# Nanobody binding to a Thermoactinomycetaceae protein adenylyltransferase

This site on a Thermoactinomycetaceae protein adenylyltransferase set hydrophobic helical side chains beside a stretch rich in aspartates. A binder had to cover the nonpolar surface without leaving nearby carboxylates and backbone groups short of partners. All structures and effects here came from computational prediction, with no assay behind them.

Target: MTSKRLVQLMESPILGHFDLLHLQRIHWYLFQDVYEWAGQLRTETISKPPTVFCLPYFLRPQAERIFAELRSERYLTGLDAESFSDRAAYYLAEINMLHPFREGNGRAQREFIRCLGLNTGYEIDWYALDADAMLEAMIESAHRSRAKLVRMIQISLANEKPNAELIRFYRRN

Starting nanobody: QVQLVESGGGLVQVGGSLRLSCVVSGSLFGLLRIGWYRQAPGKRREMVADITSRGNTEYAGSVKGRFTISRDNAKKTSYLQMNNVKPEDTGVYYCRLGRSTGYWGQGTQVTVSS

Computed backbone of the complex, before any changes:
């Protein structure tokens, strides 16, 4: 079910304002047949030791901070591939520490970043990456360095320069 | 740069076995997905098997239980062990590193004869 929903999103991505509501709509779409709470922010404290994610009380204020920063960077438009990869890794890591849902955060946040890339003219191919290497990159981004995550995003890009056809594709939906 | 070199193809009798190898040059081995695909005459190229850097595998239903994918990270090599081969296994076998942002080998022919 979720894999089928991911394939559908590749053909018709969810449009939005690259804010918390946009991330919630992606999560709802992916998990609507799996979780009754799809798209809803968690109210529980969650962790994946040794990582403790954002406390529920702070979810909305921290989300507002993250997405206001993204907006102030003009949603990463106008960046070359290296700079885009660096900034996309930053927001992916920040959203991962936010971890706003009970489950399914990884798939929802990757789709959110994929949409962000399309809006800037970059196609990210998450499936091209070794899954174990990507998991390690995400863990390292929480505790050590984003360097591996930046590298993983760099090698996942299907194009070296912004592609206007990708932007038109995304915005026509 | 990145090159993928397949070897081990050839003629094999129905029910027989064959082992394919793919040697990958470059630093992207272990960062990109690696797998095996095949193409029979007049058909589309199809996935056969893939394997992650820690050894998690996935197989097409048509080969499950007969084929085994493996890898040697030190040698930057992936292997496809083909057992109990059938005529429908005939085709060109390709190693792939990545996907849309990836690389293909030149292919190695496998022909299953009765």
């Amino acid at each position: 079910m979720t894999s089928k929903r991911l394939v559908q999103l590749m053909e018709s991505p969810i449009l939005g304002h690259f804010d918390l509501l946009h991330l919630q709509r992606i999560h709802w779409y992916l998990f609507q047949d799996v979780y009754e709470w799809a798209g809803q922010l968690r109210t529980e404290t969650i962790s994946k030791p040794p990582t403790v994610f954002c406390l529920p009380y702070f979810l909305r204020p921290q989300a507002e901070r993250i997405f206001a920063e993204l907006r102030s960077e003009r949603y990463l438009t106008g960046l070359d591939a290296e700079s885009f990869s660096d900034r996309a890794a930053y927001y992916l890591a920040e959203i991962n520490m936010l971890h706003p849902f009970r489950e399914g955060n990884g798939r929802a946040q990757r789709e959110f970043i994929r949409c962000l890339g399309l809006n800037t003219g970059y196609e990210i191919d998450w499936y091209a990456l070794d899954a174990d290497a990507m998991l390690e990159a995400m863990i390292e981004s929480a505790h050590r360095s984003r360097a591996k995550l930046v590298r993983m995003i760099q090698i996942s890009l299907a194009n070296e320069k912004p592609n206007a056809e990708l932007i038109r594709f995304y915005r026509r939906n | 740069q990145v090159q993928l070199v397949e070897s081990g193809g050839g003629l094999v009798q129905v029910g027989g076995s064959l082992r394919l190898s793919c040697v990958v040059s470059g630093s992207l081995f272990g960062l990109l997905r690696i797998g095996w695909y095949r193409q029979a005459p007049g058909k589309r190229r199809e996935m056969v098997a893939d394997i992650t850097s820690r050894g998690n595998t996935e197989y097409a239903g048509s080969v499950k239980g007969r084929f085994t994918i493996s890898r040697d990270n030190a040698k930057k090599t992936s292997y496809l062990q083909m057992n109990n081969v059938k005529p429908e296994d005939t085709g060109v076998y390709y190693c792939r590193l990545g996907r849309s942002t990836g690389y293909w080998g030149q292919g190695t022919q496998v022909t299953v004869s009765s």

Numbering is sequential along each chain, not an antibody scheme. Each mutant was compared with the parent sequence, the best design up to that point. Changed residues belong to the nanobody.

## Mutant 1

Tryptophan in place of CDR1 Leu32 had a strongly negative predicted effect. Leucine had packed against target Leu129 and Ile155, and the mutant could not be placed reliably. The indole may have fitted that surface poorly.

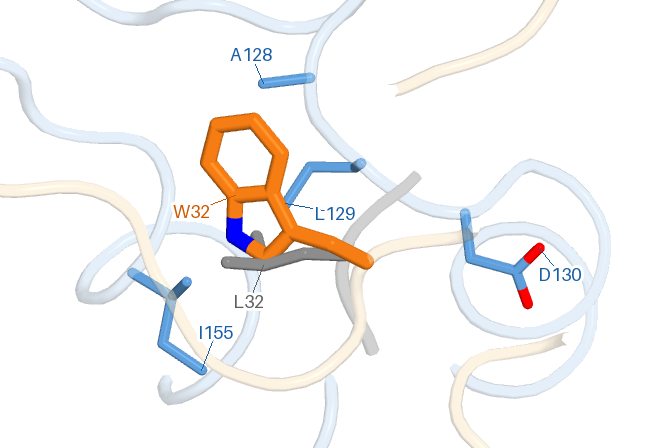
Tryptophan in place of Leu32 near target Leu129 and Ile155, with the old side chain gray, the new one orange and the target blue. These views use one predicted model apiece and draw its polar contacts as dashes; some don't hold up in repeat predictions, and the text doesn't count them.

## Mutant 2

Alanine in place of both Gly30 and Arg33 (CDR1), with proline in place of Ser53 (CDR2), was predicted to be very negative. No dependable complex emerged. Alanine could not reproduce Arg33's packing and hydrogen bond with target Tyr127, and proline lacked the amide hydrogen and hydroxyl that serine offered target Asp130.

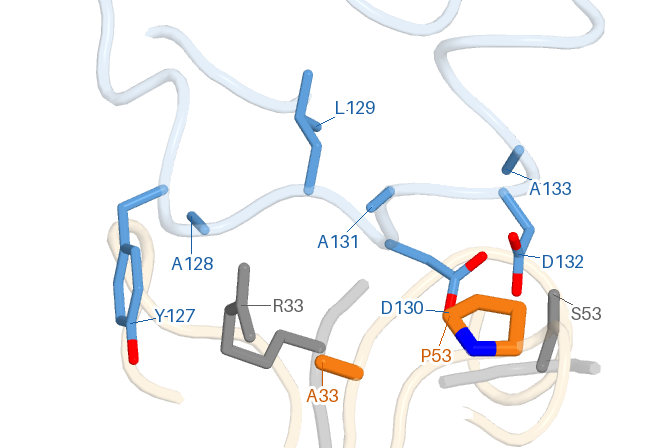
Alanine in place of Arg33 and proline in place of Ser53, overlaid on the parent pose, near target Tyr127 and Asp130.

## Mutant 3

With isoleucine in place of Leu28 (CDR1), asparagine in place of Arg33 and phenylalanine in place of Thr101 (CDR3), the predicted effect was sharply negative. The original residues had contacted target Ile155, Tyr127 and Ala158, respectively. The new binding mode was uncertain, and no single change could be blamed.

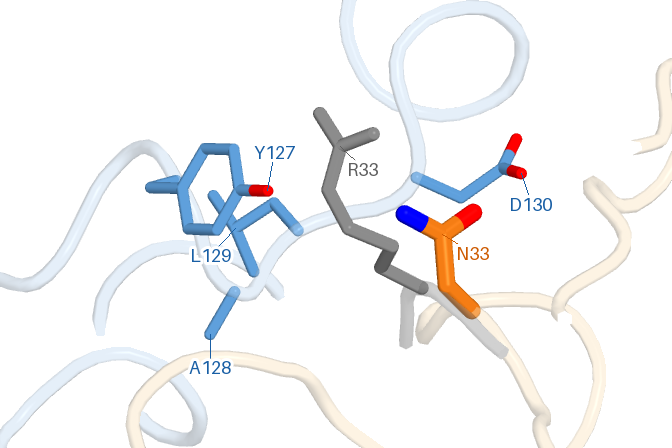
Asparagine in place of Arg33, near target Tyr127 and Ala128.

## Mutant 4

Methionine in place of Arg33 gave a negative predicted effect. The main-chain hydrogen bond to target Ala128 survived, but both contacts with Tyr127 disappeared, as did nanobody Arg99's salt bridge to target Asp125. A long side chain without a hydrogen-bond donor was apparently insufficient.

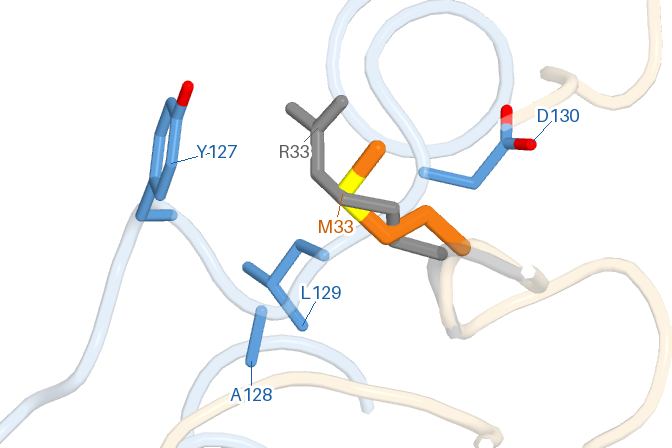
Methionine in place of Arg33, near target Tyr127 and Ala128.

## Mutant 5

Phenylalanine in place of both Leu32 and Arg99 (CDR3), plus lysine in place of Thr52 (CDR2), had a large negative predicted effect. The nanobody found no convincing position. Phenylalanine could not keep Arg99's salt bridge to target Asp125, and lysine may have been too long to replace threonine's hydrogen bond to target Asp132.

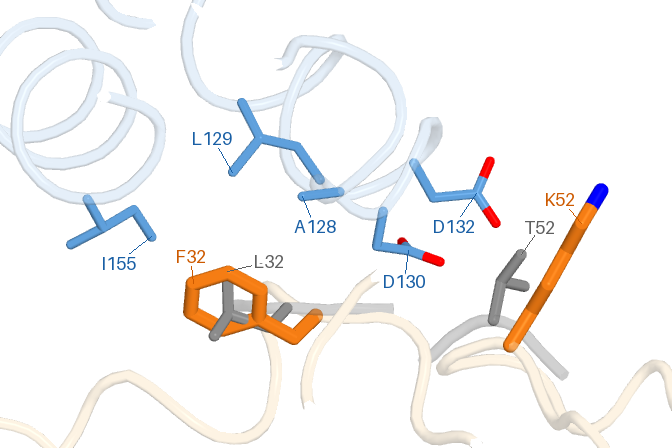
Phenylalanine in place of Leu32 and lysine in place of Thr52, near target Leu129, Asp132 and Ile155.

## Mutant 6

For isoleucine in place of Leu32, the prediction was strongly negative, with no trustworthy pose. The isomers are similarly hydrophobic, so branching near the backbone may have disturbed the loop or its fit against target Leu129 and Ile155.

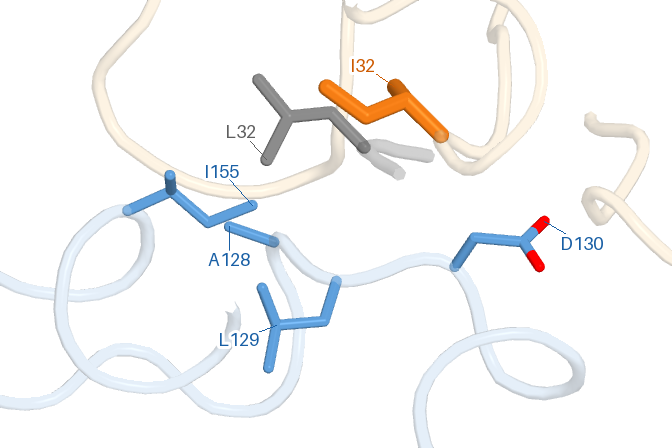
Isoleucine in place of Leu32, overlaid on the parent pose, near target Leu129 and Ile155.

## Mutant 7

Threonine in place of both Gly30 and Ser53, with methionine in place of Arg33, produced a heavily negative predicted effect. The complex was not reliably modelled. Methionine alone had cost less, suggesting that one or both branched threonines crowded the region around target Asp130.

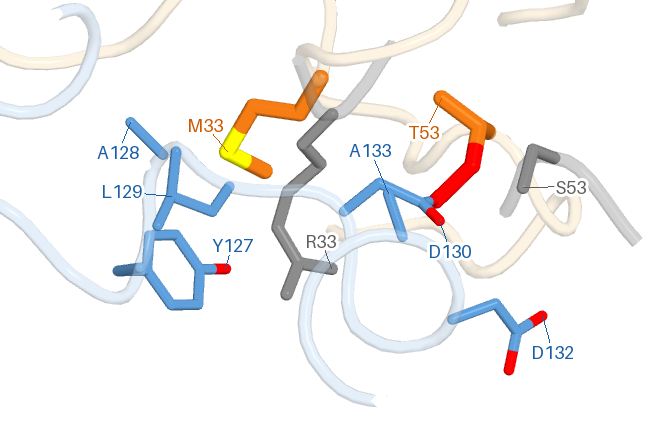
Methionine in place of Arg33 and threonine in place of Ser53, near target Tyr127 and Asp130.

## Mutant 8

Tyrosine in place of Ser53 had a positive predicted effect and gave the new parent sequence. Position 53 kept its backbone hydrogen bond to target Asp130 but lost the side-chain one. Serine's hydroxyl was thus dispensable, though the contacts did not explain the gain.

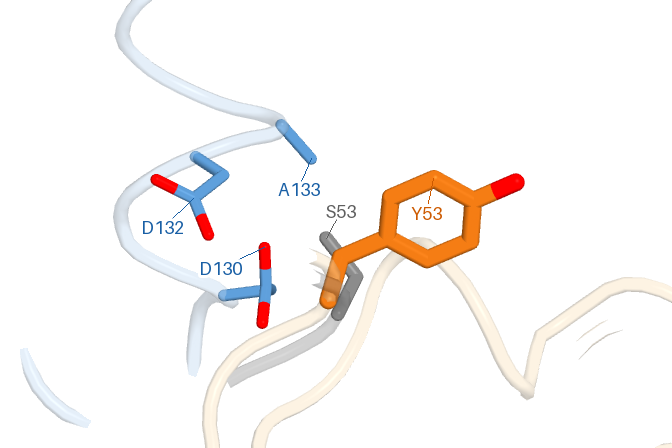
Tyrosine in place of Ser53, near target Asp130, Asp132 and Ala133.

## Mutant 9

Arginine in place of Gly30, serine in place of Tyr53 and phenylalanine in place of Thr101 were together predicted to be very negative. No pose was credible. Besides undoing the previous gain, they put bulky groups where glycine had grazed target Asp130 and Ala133 and threonine had met Ala158.

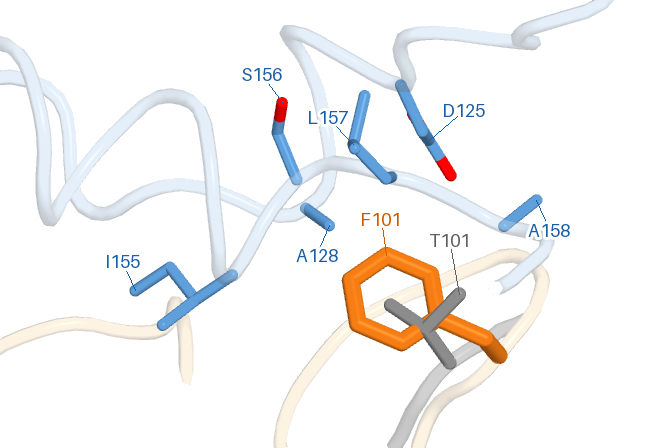
Phenylalanine in place of Thr101, near target Asp125, Ser156 and Ala158.

## Mutant 10

The predicted effect of lysine in place of Arg33, serine in place of Tyr53 and aspartate in place of Ser100 (CDR3) was strongly negative. Lysine kept arginine's contacts, and serine regained its side-chain bond to target Asp130. Asp100, however, traded a hydrogen bond to target Asp125 for like charges at close range, a plausible penalty on top of losing Tyr53.

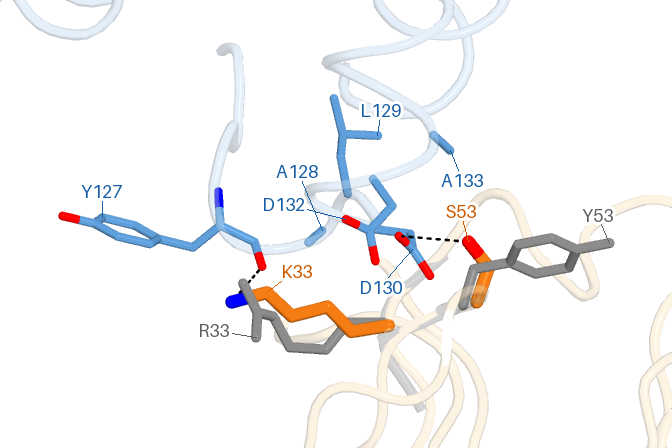
Lysine in place of Arg33 and serine in place of Tyr53, near target Tyr127 and Asp130.

## Mutant 11

Aspartate in place of Leu28, tyrosine in place of Leu32 and arginine in place of Ser100 yielded a positive predicted effect, and all three were carried forward. Asp28 exchanged packing on target Ile155 for a salt bridge to Arg151. Arg100 formed salt bridges to target Glu123 and Asp125, while Tyr32 still covered Ile155, so size alone did not explain earlier results at 32. Charge pairing probably helped, but no change was isolated.

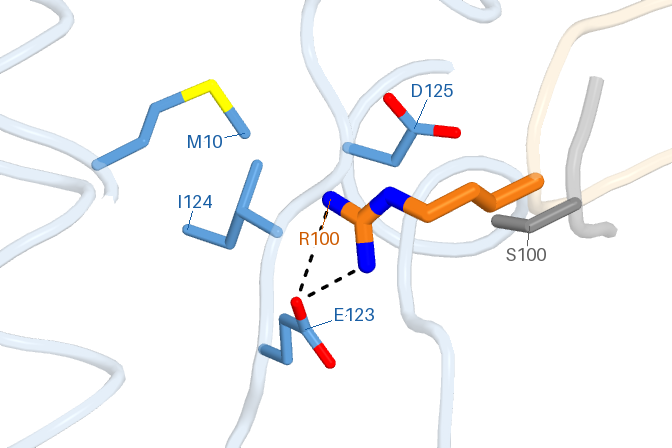
Arginine in place of Ser100, near target Glu123 and Asp125.

## Mutant 12

With asparagine in place of Gly30, valine in place of Arg33 and threonine in place of Gly98 (CDR3), the prediction turned sharply negative. The binding mode was unresolved. Valine could not hydrogen-bond to the target's Tyr127 backbone, and the glycines, lying against target Asp130 and Ala128, may have left little room for side chains.

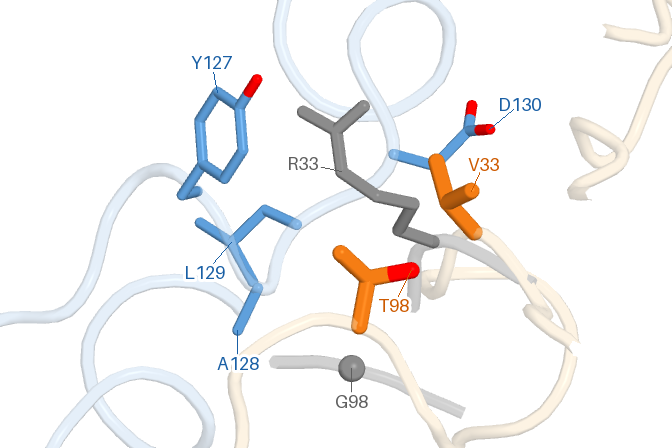
Valine in place of Arg33 and threonine in place of Gly98, near target Tyr127 and Ala128.

## Mutant 13

Arginine in place of Asn56 (CDR2), tyrosine in place of Arg99 and asparagine in place of Arg100 were predicted to have a positive effect, making this the parent sequence. Tyr99 extended its position's packing from target Tyr127 and Ala128 to Asp125. Asn100 gave up the salt bridges but kept a backbone bond to Asp125, suggesting that positive charge was optional there. Position 56 still only brushed target Asp132.

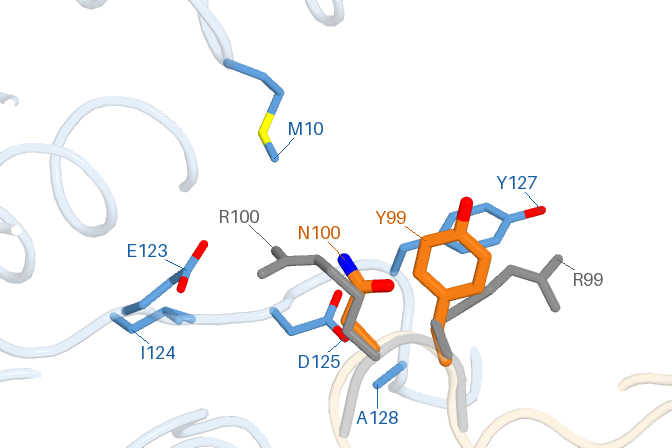
Tyrosine in place of Arg99 and asparagine in place of Arg100, near target Glu123, Asp125 and Tyr127.

## Mutant 14

Aspartate in place of Leu31 (CDR1), phenylalanine in place of Tyr53 and tyrosine in place of Thr101 had a large negative predicted effect. The nanobody shifted to another pose, with Asp31 beside target Glu160 and Lys161, and Tyr101 against Met10, Leu118 and Phe169. Losing leucine's packing on target Met152 and Ile155 and threonine's bonds to Asp125 may have undermined the original arrangement.

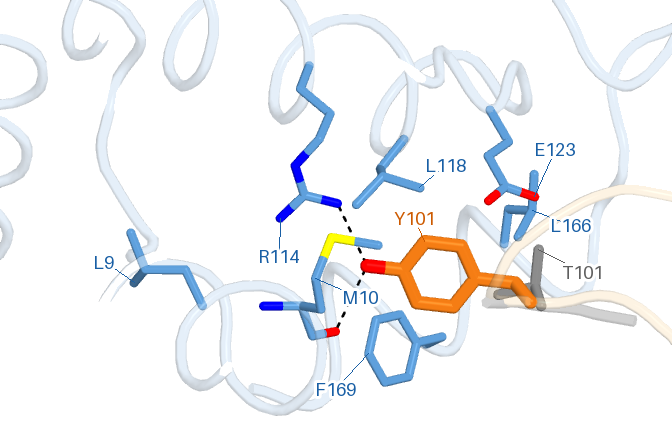
Tyrosine in place of Thr101, with the parent overlaid on the new pose, near target Met10, Leu118 and Phe169.

## Mutant 15

Arginine in place of Tyr99 gave a negative predicted effect. It packed on target Tyr127 and Ala128 but neither touched nor paired with Asp125. This single reversal supported a contribution from tyrosine in mutant 13, probably through the ring's broader packing.

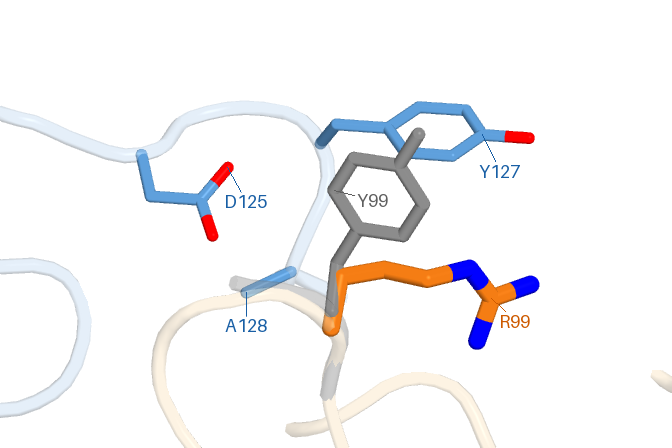
Arginine in place of Tyr99, near target Asp125, Tyr127 and Ala128.

## Mutant 16

For threonine in place of Arg33, the predicted effect was strongly negative. Threonine kept the main-chain bond to target Ala128 and added one to the Leu129 backbone, but lost Tyr127, probably for lack of reach. Nanobody Leu31 and Thr101 also lost some packing.

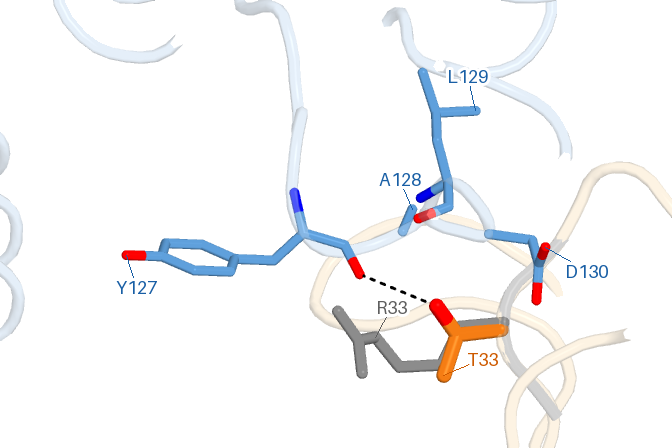
Threonine in place of Arg33, near target Tyr127, Ala128 and Leu129.

## Mutant 17

Tyrosine in place of Arg33 was predicted to be very negative. It packed on target Ala128 and retained the main-chain bond, but both Tyr127 contacts vanished. The rigid ring apparently could not substitute for a flexible chain ending in a donor.

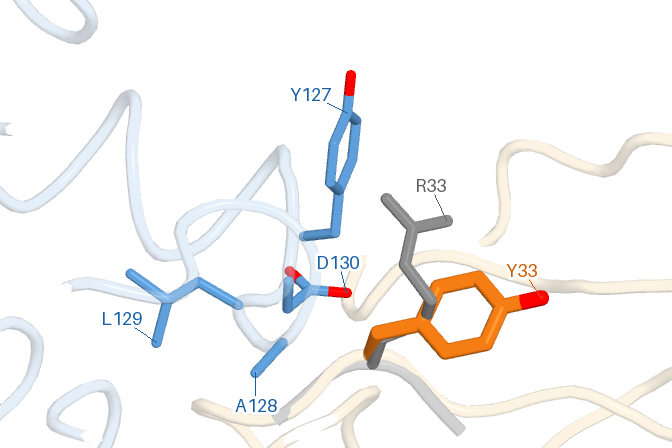
Tyrosine in place of Arg33, near target Tyr127 and Ala128.

## What the target wanted

Mutant 13 was best overall, with a confidently modelled interface and a large positive predicted effect relative to the start. It carried Asp28, Tyr32, Tyr53, Arg56, Tyr99 and Asn100.

Final nanobody: QVQLVESGGGLVQVGGSLRLSCVVSGSDFGLYRIGWYRQAPGKRREMVADITYRGRTEYAGSVKGRFTISRDNAKKTSYLQMNNVKPEDTGVYYCRLGYNTGYWGQGTQVTVSS

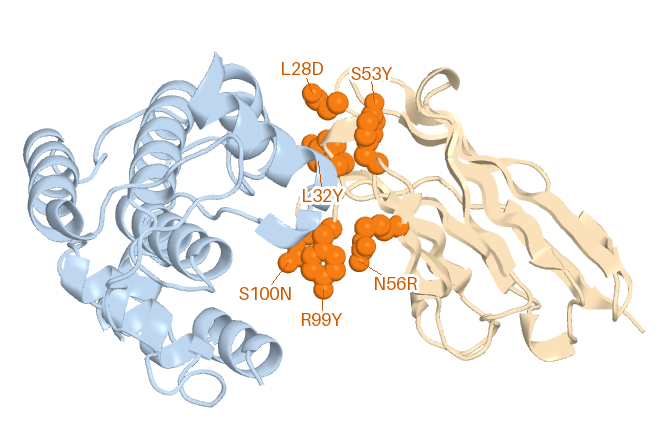
The final complex, with the target pale blue, the nanobody pale orange and side chains differing from the start as orange spheres.

The predictions favored a long, flexible donor at nanobody position 33, preferably arginine, reaching target Tyr127 while its backbone paired with Ala128. Leu31 and Tyr32 covered the hydrophobic patch around target Ile155, with Asp28 opposite Arg151. Nanobody Thr52, Tyr53 and Arg54 hydrogen-bonded to target Asp130 and Asp132, largely through backbone, and Arg54 paired with Glu136. Around target Asp125, the favored arrangement was tyrosine at 99, a backbone bond from 100 and a small hydroxyl side chain at 101.

The predictions disfavored methionine, threonine or tyrosine at 33, and tryptophan or isoleucine at 32. Acids at 31 or 100, aromatics at 101 and replacements for either Gly30 or Gly98 also fared poorly, though only in combinations that left their individual costs uncertain.